The binder, a nanobody, covers a patch of beta strands on a thioesterase domain-containing protein from Betaproteobacteria, along with neighbouring loops and a stretch near the N-terminus. This surface mixes aliphatic and aromatic side chains with several glutamates.

Target sequence: MKHLQAELAQPKQDFFGTHIPLMQHLGLQTVSSTEQEVITFLPWQACNANSRADVHGGTLMAILDFTLSAAARAQRPGSGMATIDMNSQFLLPARGDVWFKAQCLYLEGDTAYCEGGGYDEKERLLVKAAATFRVVRGS

Starting nanobody: EVQLVESGGGLVQPGRSLTLSCAASGSITRFDPMGWYRQAPGKQRELVAAIVYSDAEYADSVKGRFTISRDNAKNSIYLQMNSLRPEDTALYYCARVVYGRDPKLYWGQGTQVTVSS

The two are predicted to dock like this:
Amino acid sequence: MKHLQAELAQPKQDFFGTHIPLMQHLGLQTVSSTEQEVITFLPWQACNANSRADVHGGTLMAILDFTLSAAARAQRPGSGMATIDMNSQFLLPARGDVWFKAQCLYLEGDTAYCEGGGYDEKERLLVKAAATFRVVRGS
Amino acid sequence: EVQLVESGGGLVQPGRSLTLSCAASGSITRFDPMGWYRQAPGKQRELVAAIVYSDAEYADSVKGRFTISRDNAKNSIYLQMNSLRPEDTALYYCARVVYGRDPKLYWGQGTQVTVSS
Repeated sequence: MKHLQAELAQPKQDFFGTHIPLMQHLGLQTVSSTEQEVITFLPWQACNANSRADVHGGTLMAILDFTLSAAARAQRPGSGMATIDMNSQFLLPARGDVWFKAQCLYLEGDTAYCEGGGYDEKERLLVKAAATFRVVRGS
Repeated sequence: EVQLVESGGGLVQPGRSLTLSCAASGSITRFDPMGWYRQAPGKQRELVAAIVYSDAEYADSVKGRFTISRDNAKNSIYLQMNSLRPEDTALYYCARVVYGRDPKLYWGQGTQVTVSS
């Protein structure tokens, strides 16, 4: 049974309850996590940019790996996720802040399949990803 | 600067319905969390309903009776309140979290809902 949070979700660097040094280093903020979708937010920072001042593709992939895996963890609270594979398609330059949204579309046994993407403030799709994860023990 | 303006409050009899509206002065995005709080006299403010992108959540006391919705074309969110009870009497506030380098929580001034005979 889901229950309402006491306050509206505020941006945090709690990474949905797991310390993630790389996400903290990149400046990722966590927005919300439900069984239906996970949302994260990356404010633009120069240290994450490529030579054209767009958000680096590697930065986007690292955040998508986390965000997609968090969608799988939302289906199996307390479990960890080990990435088996991930693919990404870069569609538009990420010239500013980026919102990420992911969903777990399939979870059977110890295998999860997730899809997601990164969006600008006008909700244009900048990058998309799909990934599979192995469910592992979190604790 | 983002401003939130609530409307639609009033005096209604128990069992009736009321729709609250919250208009934002700037564009809203579905990624920003938005919601409705309420505060009865002498009580703490409580979150009643929240929406983030496509997901809506409700306080147990209103689940099944209240529905939150968003209309991005009108820069607005709504709270449909059905089967109103005297204990729903409160000042209802719209709230929005705007993400950025310095995330900020914005509030409206509130609209009064009074449910009594």

Residues are numbered sequentially along each chain, without an antibody numbering scheme. In the starting model, the binder's CDR1 lies against the target's Ile39, Trp99, Tyr119 and Glu123, CDR2 sits by Thr34 and Glu37, and CDR3 reaches Pro11, Val31, Phe41 and Trp99. The binder's framework residues Tyr37 and Leu47 meet the target's N-terminal stretch around Leu8. Every structure and every verdict on binding here comes from a prediction of the interface, and none is measured.

The first mutant, D55S, is predicted to bind more tightly than the starting design. Asp55 in the binder's CDR2 hydrogen-bonds to the target's Thr34, but also rests against Glu37, bringing like charges together. Serine keeps the bond and the packing with Thr34 and no longer presses on the glutamate. Elsewhere, binder Val52 picks up target Ser32, while the framework loses a hydrogen bond to target Glu7 and its contact with Leu4. A smaller, uncharged side chain probably fits better beside Glu37. This mutant becomes the working design.

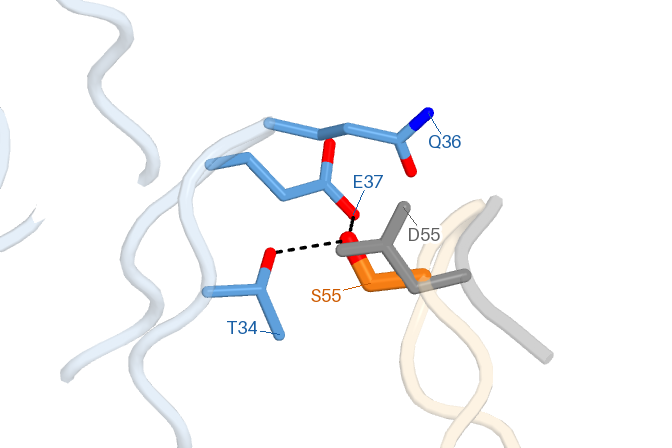
D55S beside target Thr34, Gln36 and Glu37, with the old side chain in gray, the new one in orange and the target's residues in blue. Throughout, dashed lines are the polar contacts of just the one model drawn; the text counts only contacts that most of the models share.

F31M, in CDR1, gives a much poorer predicted binder. The binder's Phe31 spans the target's Ile39, Trp99, Tyr119 and Glu123, whereas methionine reaches only Trp99 and Tyr119. CDR2 also loosens, losing packing against target Ser32, Thr34 and Glu37. Both side chains are hydrophobic, so the broad, flat shape of the ring seems to be what this patch needs. Phe31 stays.

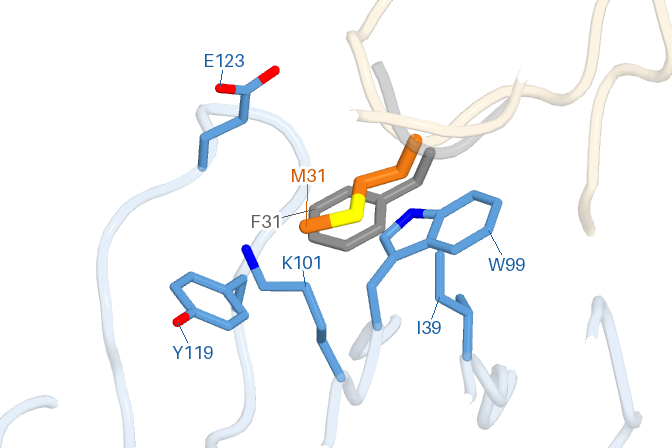
F31M among the target's Ile39, Trp99, Lys101, Tyr119 and Glu123.

The next mutant pairs S55Y with Y99N and is inferior by the score. In CDR2, tyrosine gives up the serine's hydrogen bond to target Thr34, though it lies against Thr34 and Gln36 and makes a backbone hydrogen bond to Glu37. In CDR3, asparagine still touches the target's Phe41 and Trp99 but loses Val31. Either the extra bulk at 55 or a short polar amide on a hydrophobic patch could be responsible, and the pair cannot be separated here. Neither change is kept.

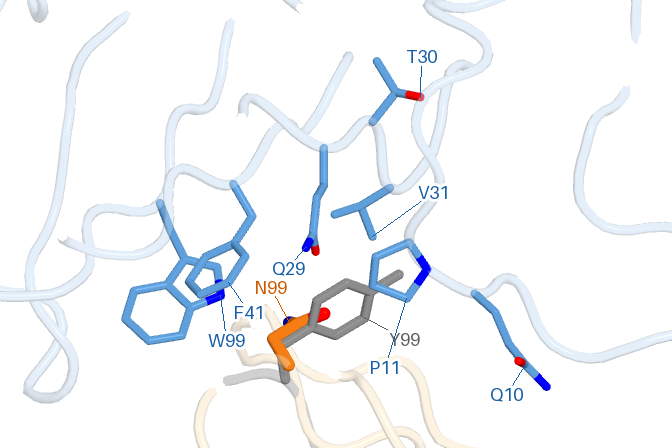
Y99N with nearby target residues, including Pro11, Val31, Phe41 and Trp99.

Y99M on its own is expected to help. The binder's Tyr99 rests on the target's Val31, Phe41 and Trp99, and methionine keeps the aromatic partners while trading Val31 for Pro11 in this model. That exchange is not an obvious gain in itself. A plausible reading is that a flexible, nonpolar chain settles into this patch more comfortably than a rigid ring bearing a hydroxyl. Met99 joins Ser55 in the working design.

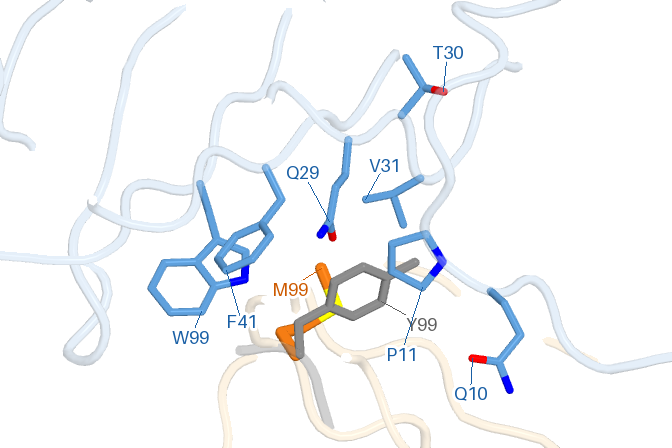
Y99M and the target surface around Pro11, Val31, Phe41 and Trp99.

With K104G, the nanobody is predicted to bind more weakly. Neither lysine nor glycine at this CDR3 position makes a lasting contact with the target, but the backbone of nearby binder Arg101 loses its hydrogen bond to target Gln29. Glycine allows more backbone freedom, so the effect may be indirect, through the shape of the loop. The working design is unchanged.

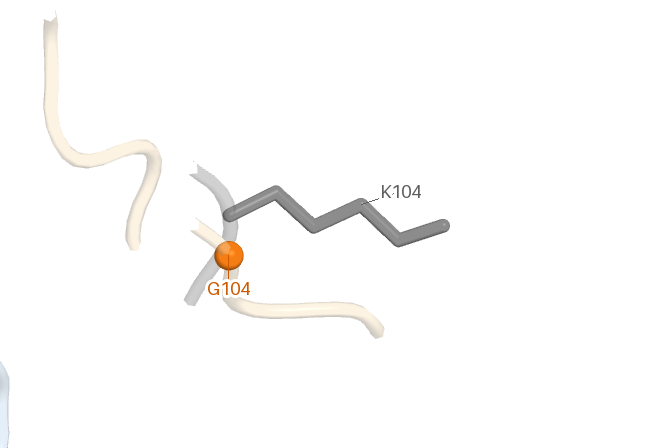
K104G, with no target residue near enough to be drawn.

A59I leaves predicted binding about where it was. Ala59 in the binder's CDR2 has no persistent partner, and the longer isoleucine reaches the target's Leu4. That leucine lies close to the chain end and may be too mobile for the added contact to be worth much. The change is not carried forward.

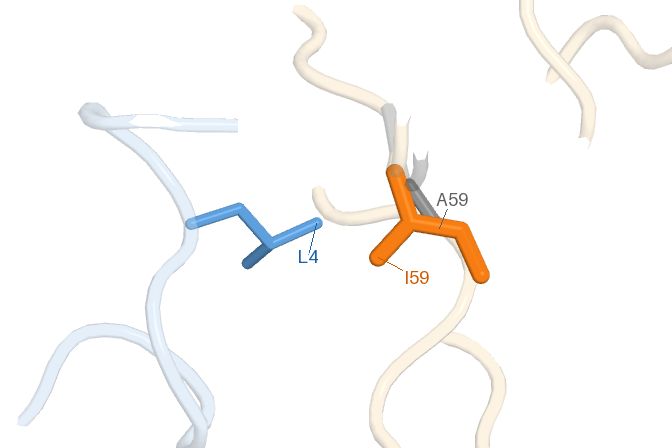
A59I next to the target's Leu4.

Combining E57Q with K104G produces a mutant that is superior by the score. In CDR2, Glu57 only grazes the target's His3 and Leu4, and glutamine is just as marginal against Gln5 and Thr34. Position 104 remains off the target. Binder Val97 gains packing on target Gln10, while binder Gly100 and Arg101 lose backbone hydrogen bonds to target Gln29, and Arg101 also loses its bond to the backbone of target Trp44. These contacts do not readily explain the gain. Since K104G alone hurts the same design, the benefit appears to come from E57Q, at least when Gly104 is present, perhaps because it removes a negative charge near an acidic surface. Both changes enter the working design.

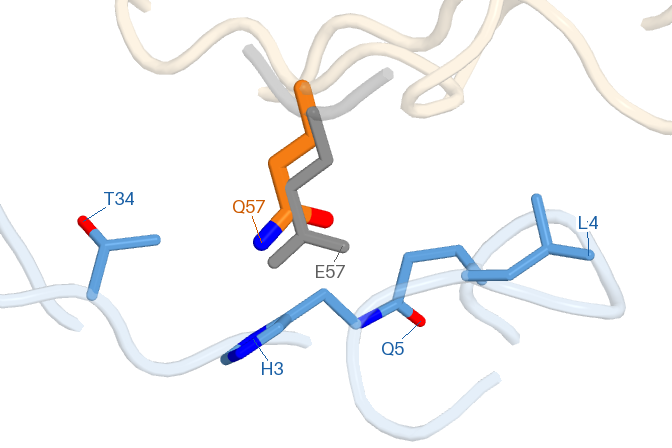
E57Q with the target's His3, Leu4, Gln5 and Thr34.

P33R together with M99F is predicted to bind far more weakly. Pro33 in the binder's CDR1 sits against the target's Leu8 and Ala9, and arginine retains only Leu8. Binder Met99, which by now covers target Pro11, Val31, Phe41 and Trp99, loses Pro11 on becoming phenylalanine. Binder Tyr37 also loses its hydrogen bond to target Glu7, and new contacts elsewhere along CDR3 do not compensate. Losing proline's rigidity, adding a large charged group or stiffening the side chain at 99 could each contribute. Both changes are dropped.

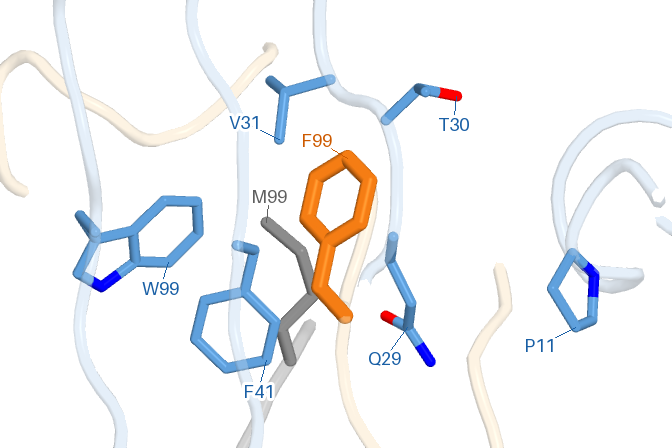
M99F facing target residues that include Pro11, Val31, Phe41 and Trp99.

S55N is expected to hurt a great deal. The binder's Ser55 now hydrogen-bonds to the target's Thr34 and Glu37, and its backbone also bonds to Glu37. Asparagine keeps the side-chain bonds but presses against Glu37 and loses the backbone bond, while binder Tyr53 comes off target Ile39. Asparagine is neutral and about the size of the original aspartate, which suggests that size matters here apart from charge: serine may let the CDR2 backbone approach more closely. Ser55 is retained.

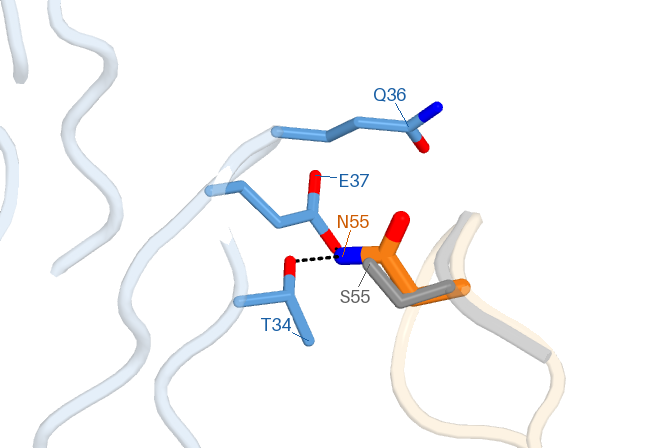
S55N alongside the target's Thr34, Gln36 and Glu37.

M99Y, which restores the starting residue in CDR3, makes a poorer predicted binder. Tyrosine touches all of methionine's target partners and adds Gln29. Farther away, however, binder Ser55 loses its hydrogen bonds to target Glu37, and binder Pro33 leaves target Ala9. The ring may be accommodated at the expense of the fit elsewhere, so a side chain that touches more of the target need not improve the whole. The working design keeps Met99.

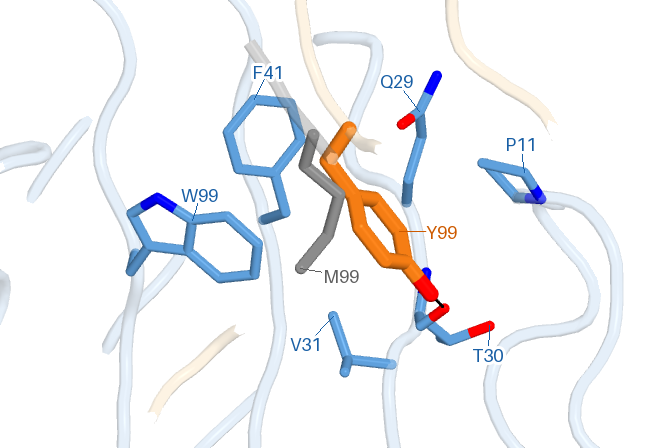
M99Y with the target's Pro11, Gln29, Thr30, Val31, Phe41 and Trp99.

The mutant carrying Y53K and V97Y is far inferior by the score. In the working design, CDR2's Tyr53 lies across the target's Glu37, Ile39 and Lys101, and CDR3's Val97 fits against target Leu8 and Gln10. The mutant cannot be placed reliably on the target, so there are no new contacts to read. Lysine would bring a positive charge near Lys101 and tyrosine might crowd Leu8, but both ideas are conjecture. Neither change is adopted.

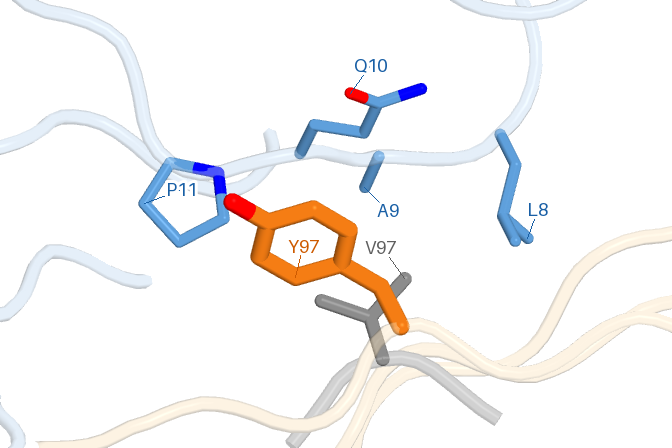
V97Y by the target's Leu8, Ala9, Gln10 and Pro11.

T29A, in CDR1, is predicted to weaken binding sharply. The binder's Thr29 rests on the target's Glu123, and alanine has no lasting contact. The neighbouring binder Arg30 loses its whole hold on Glu123, including the salt bridge and the backbone hydrogen bond. The nanobody shifts on the target, with its Phe31 now meeting target Glu121 and its Pro33 meeting target Trp99. Threonine seems to matter beyond its own modest contact, probably by helping to position Arg30, and it stays.

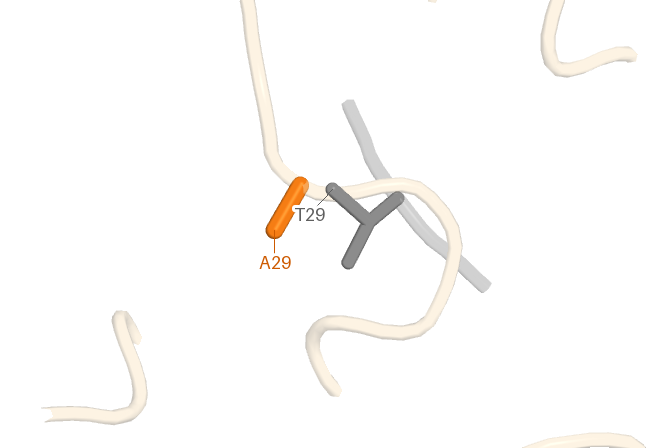
T29A, with the old binder laid onto the new pose and no target residue close enough to be drawn.

S54R with A95M yields a much poorer predicted binder. Ser54 in the binder's CDR2 hydrogen-bonds to the target's Gln36 and Glu37, while Ala95, at the base of CDR3, only brushes target Leu8. The prediction gives no trustworthy arrangement for this mutant, so contacts cannot assign the cause. Arginine might look attractive beside a glutamate, but both changes put long side chains where there may be room only for short ones. The pair is set aside.

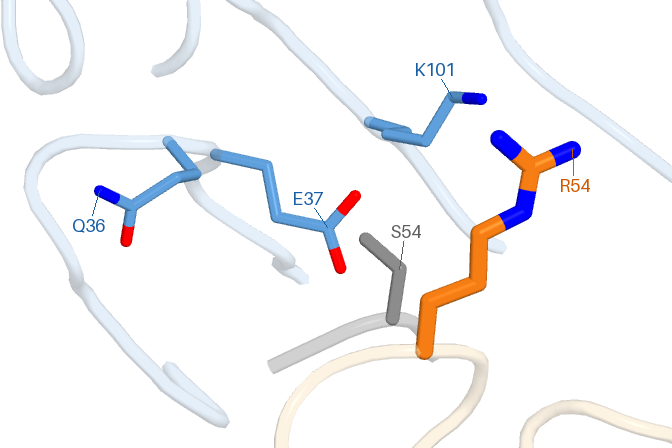
S54R near the target's Gln36, Glu37 and Lys101.

Making G35Y and M99Q together is expected to hurt badly. The binder's Gly35, in CDR1, is just within reach of target Leu8, and its Met99 covers the target's hydrophobic patch around Phe41. Again the modelled complex is too uncertain to supply new contacts. A tyrosine could intrude on the space Leu8 occupies, and glutamine would offer a polar amide to a nonpolar surface, but neither effect is isolated. Gly35 and Met99 remain.

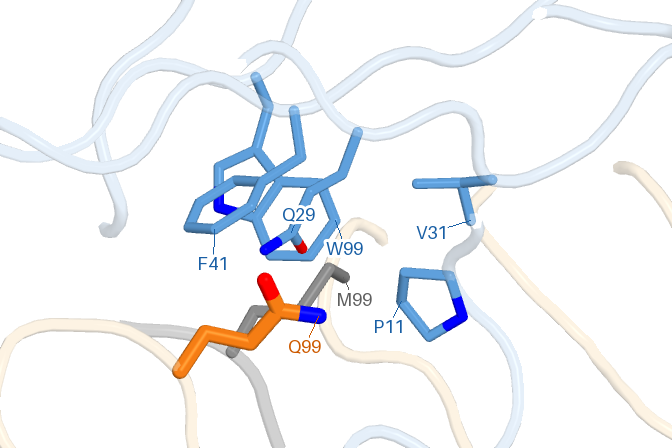
M99Q with the target's Pro11, Gln29, Val31, Phe41 and Trp99.

P33N combined with Y53D is predicted to bind much more weakly. Asparagine in CDR1 exchanges proline's packing on target Leu8 and Ala9 for a hydrogen bond to the backbone of target Val31. Aspartate in CDR2 forms a salt bridge with the target's Lys101, but loses Ile39 and sits close to the like charge of Glu37. The backbone hydrogen bonds from binder Arg30 to target Glu123 and from binder Ser55 to target Glu37 also disappear. The new polar contacts apparently do not repay these losses, though the share of each change is unknown. Neither is kept.

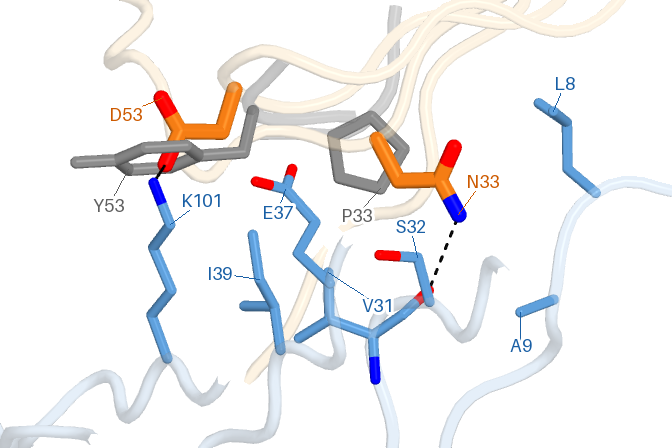
Y53D and P33N with target residues including Leu8, Ala9, Val31, Glu37, Ile39 and Lys101.

The best design overall is the working design carrying D55S, E57Q, Y99M and K104G. It is a far better predicted binder than the starting nanobody, and its interface is modelled with confidence.

Final sequence: EVQLVESGGGLVQPGRSLTLSCAASGSITRFDPMGWYRQAPGKQRELVAAIVYSSAQYADSVKGRFTISRDNAKNSIYLQMNSLRPEDTALYYCARVVMGRDPGLYWGQGTQVTVSS

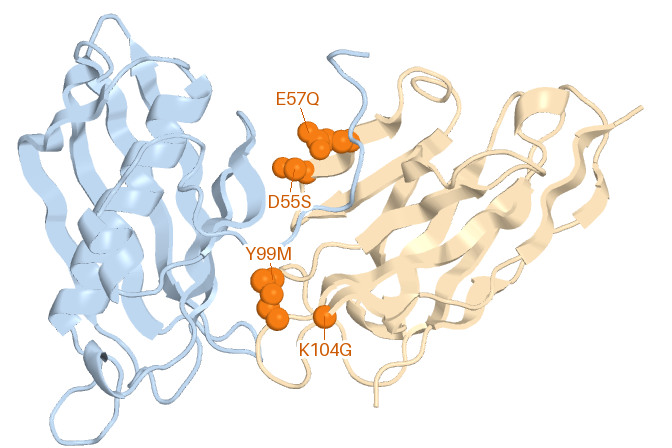
The whole final complex, with the target in pale blue, the binder in pale orange and the side chains that differ from the start as orange spheres.

Against this target, the predictions favor a CDR1 that keeps Thr29 and Arg30 on the target's Glu123, with the aromatic ring of Phe31 across target Ile39, Trp99 and Tyr119. In CDR2 they favor small hydrogen-bonding side chains facing target Thr34, Gln36 and Glu37, most clearly serine at 55, along with neutral glutamine at 57, which is tested only in company with Gly104. In CDR3 they prefer flexible, nonpolar methionine at 99, on the target's Pro11, Val31, Phe41 and Trp99. The binder's Pro33, Tyr37, Leu47 and Val97 surround target Leu8, and its Tyr53 and Ser54 complete the hold around target Glu37, although support for these comes only from modelled contacts or paired changes.

The predictions disfavor an acidic or larger residue at binder position 55, replacing the ring at 31 with methionine, and trimming Thr29 to alanine. More tentatively, they argue against added bulk around the target's Leu8, charged residues at binder positions 53 and 54, and polar amides at 99. The designs they favor preserve the hydrogen bonds to the target's Glu37 and Glu123, and an extra contact elsewhere is no assurance of tighter predicted binding.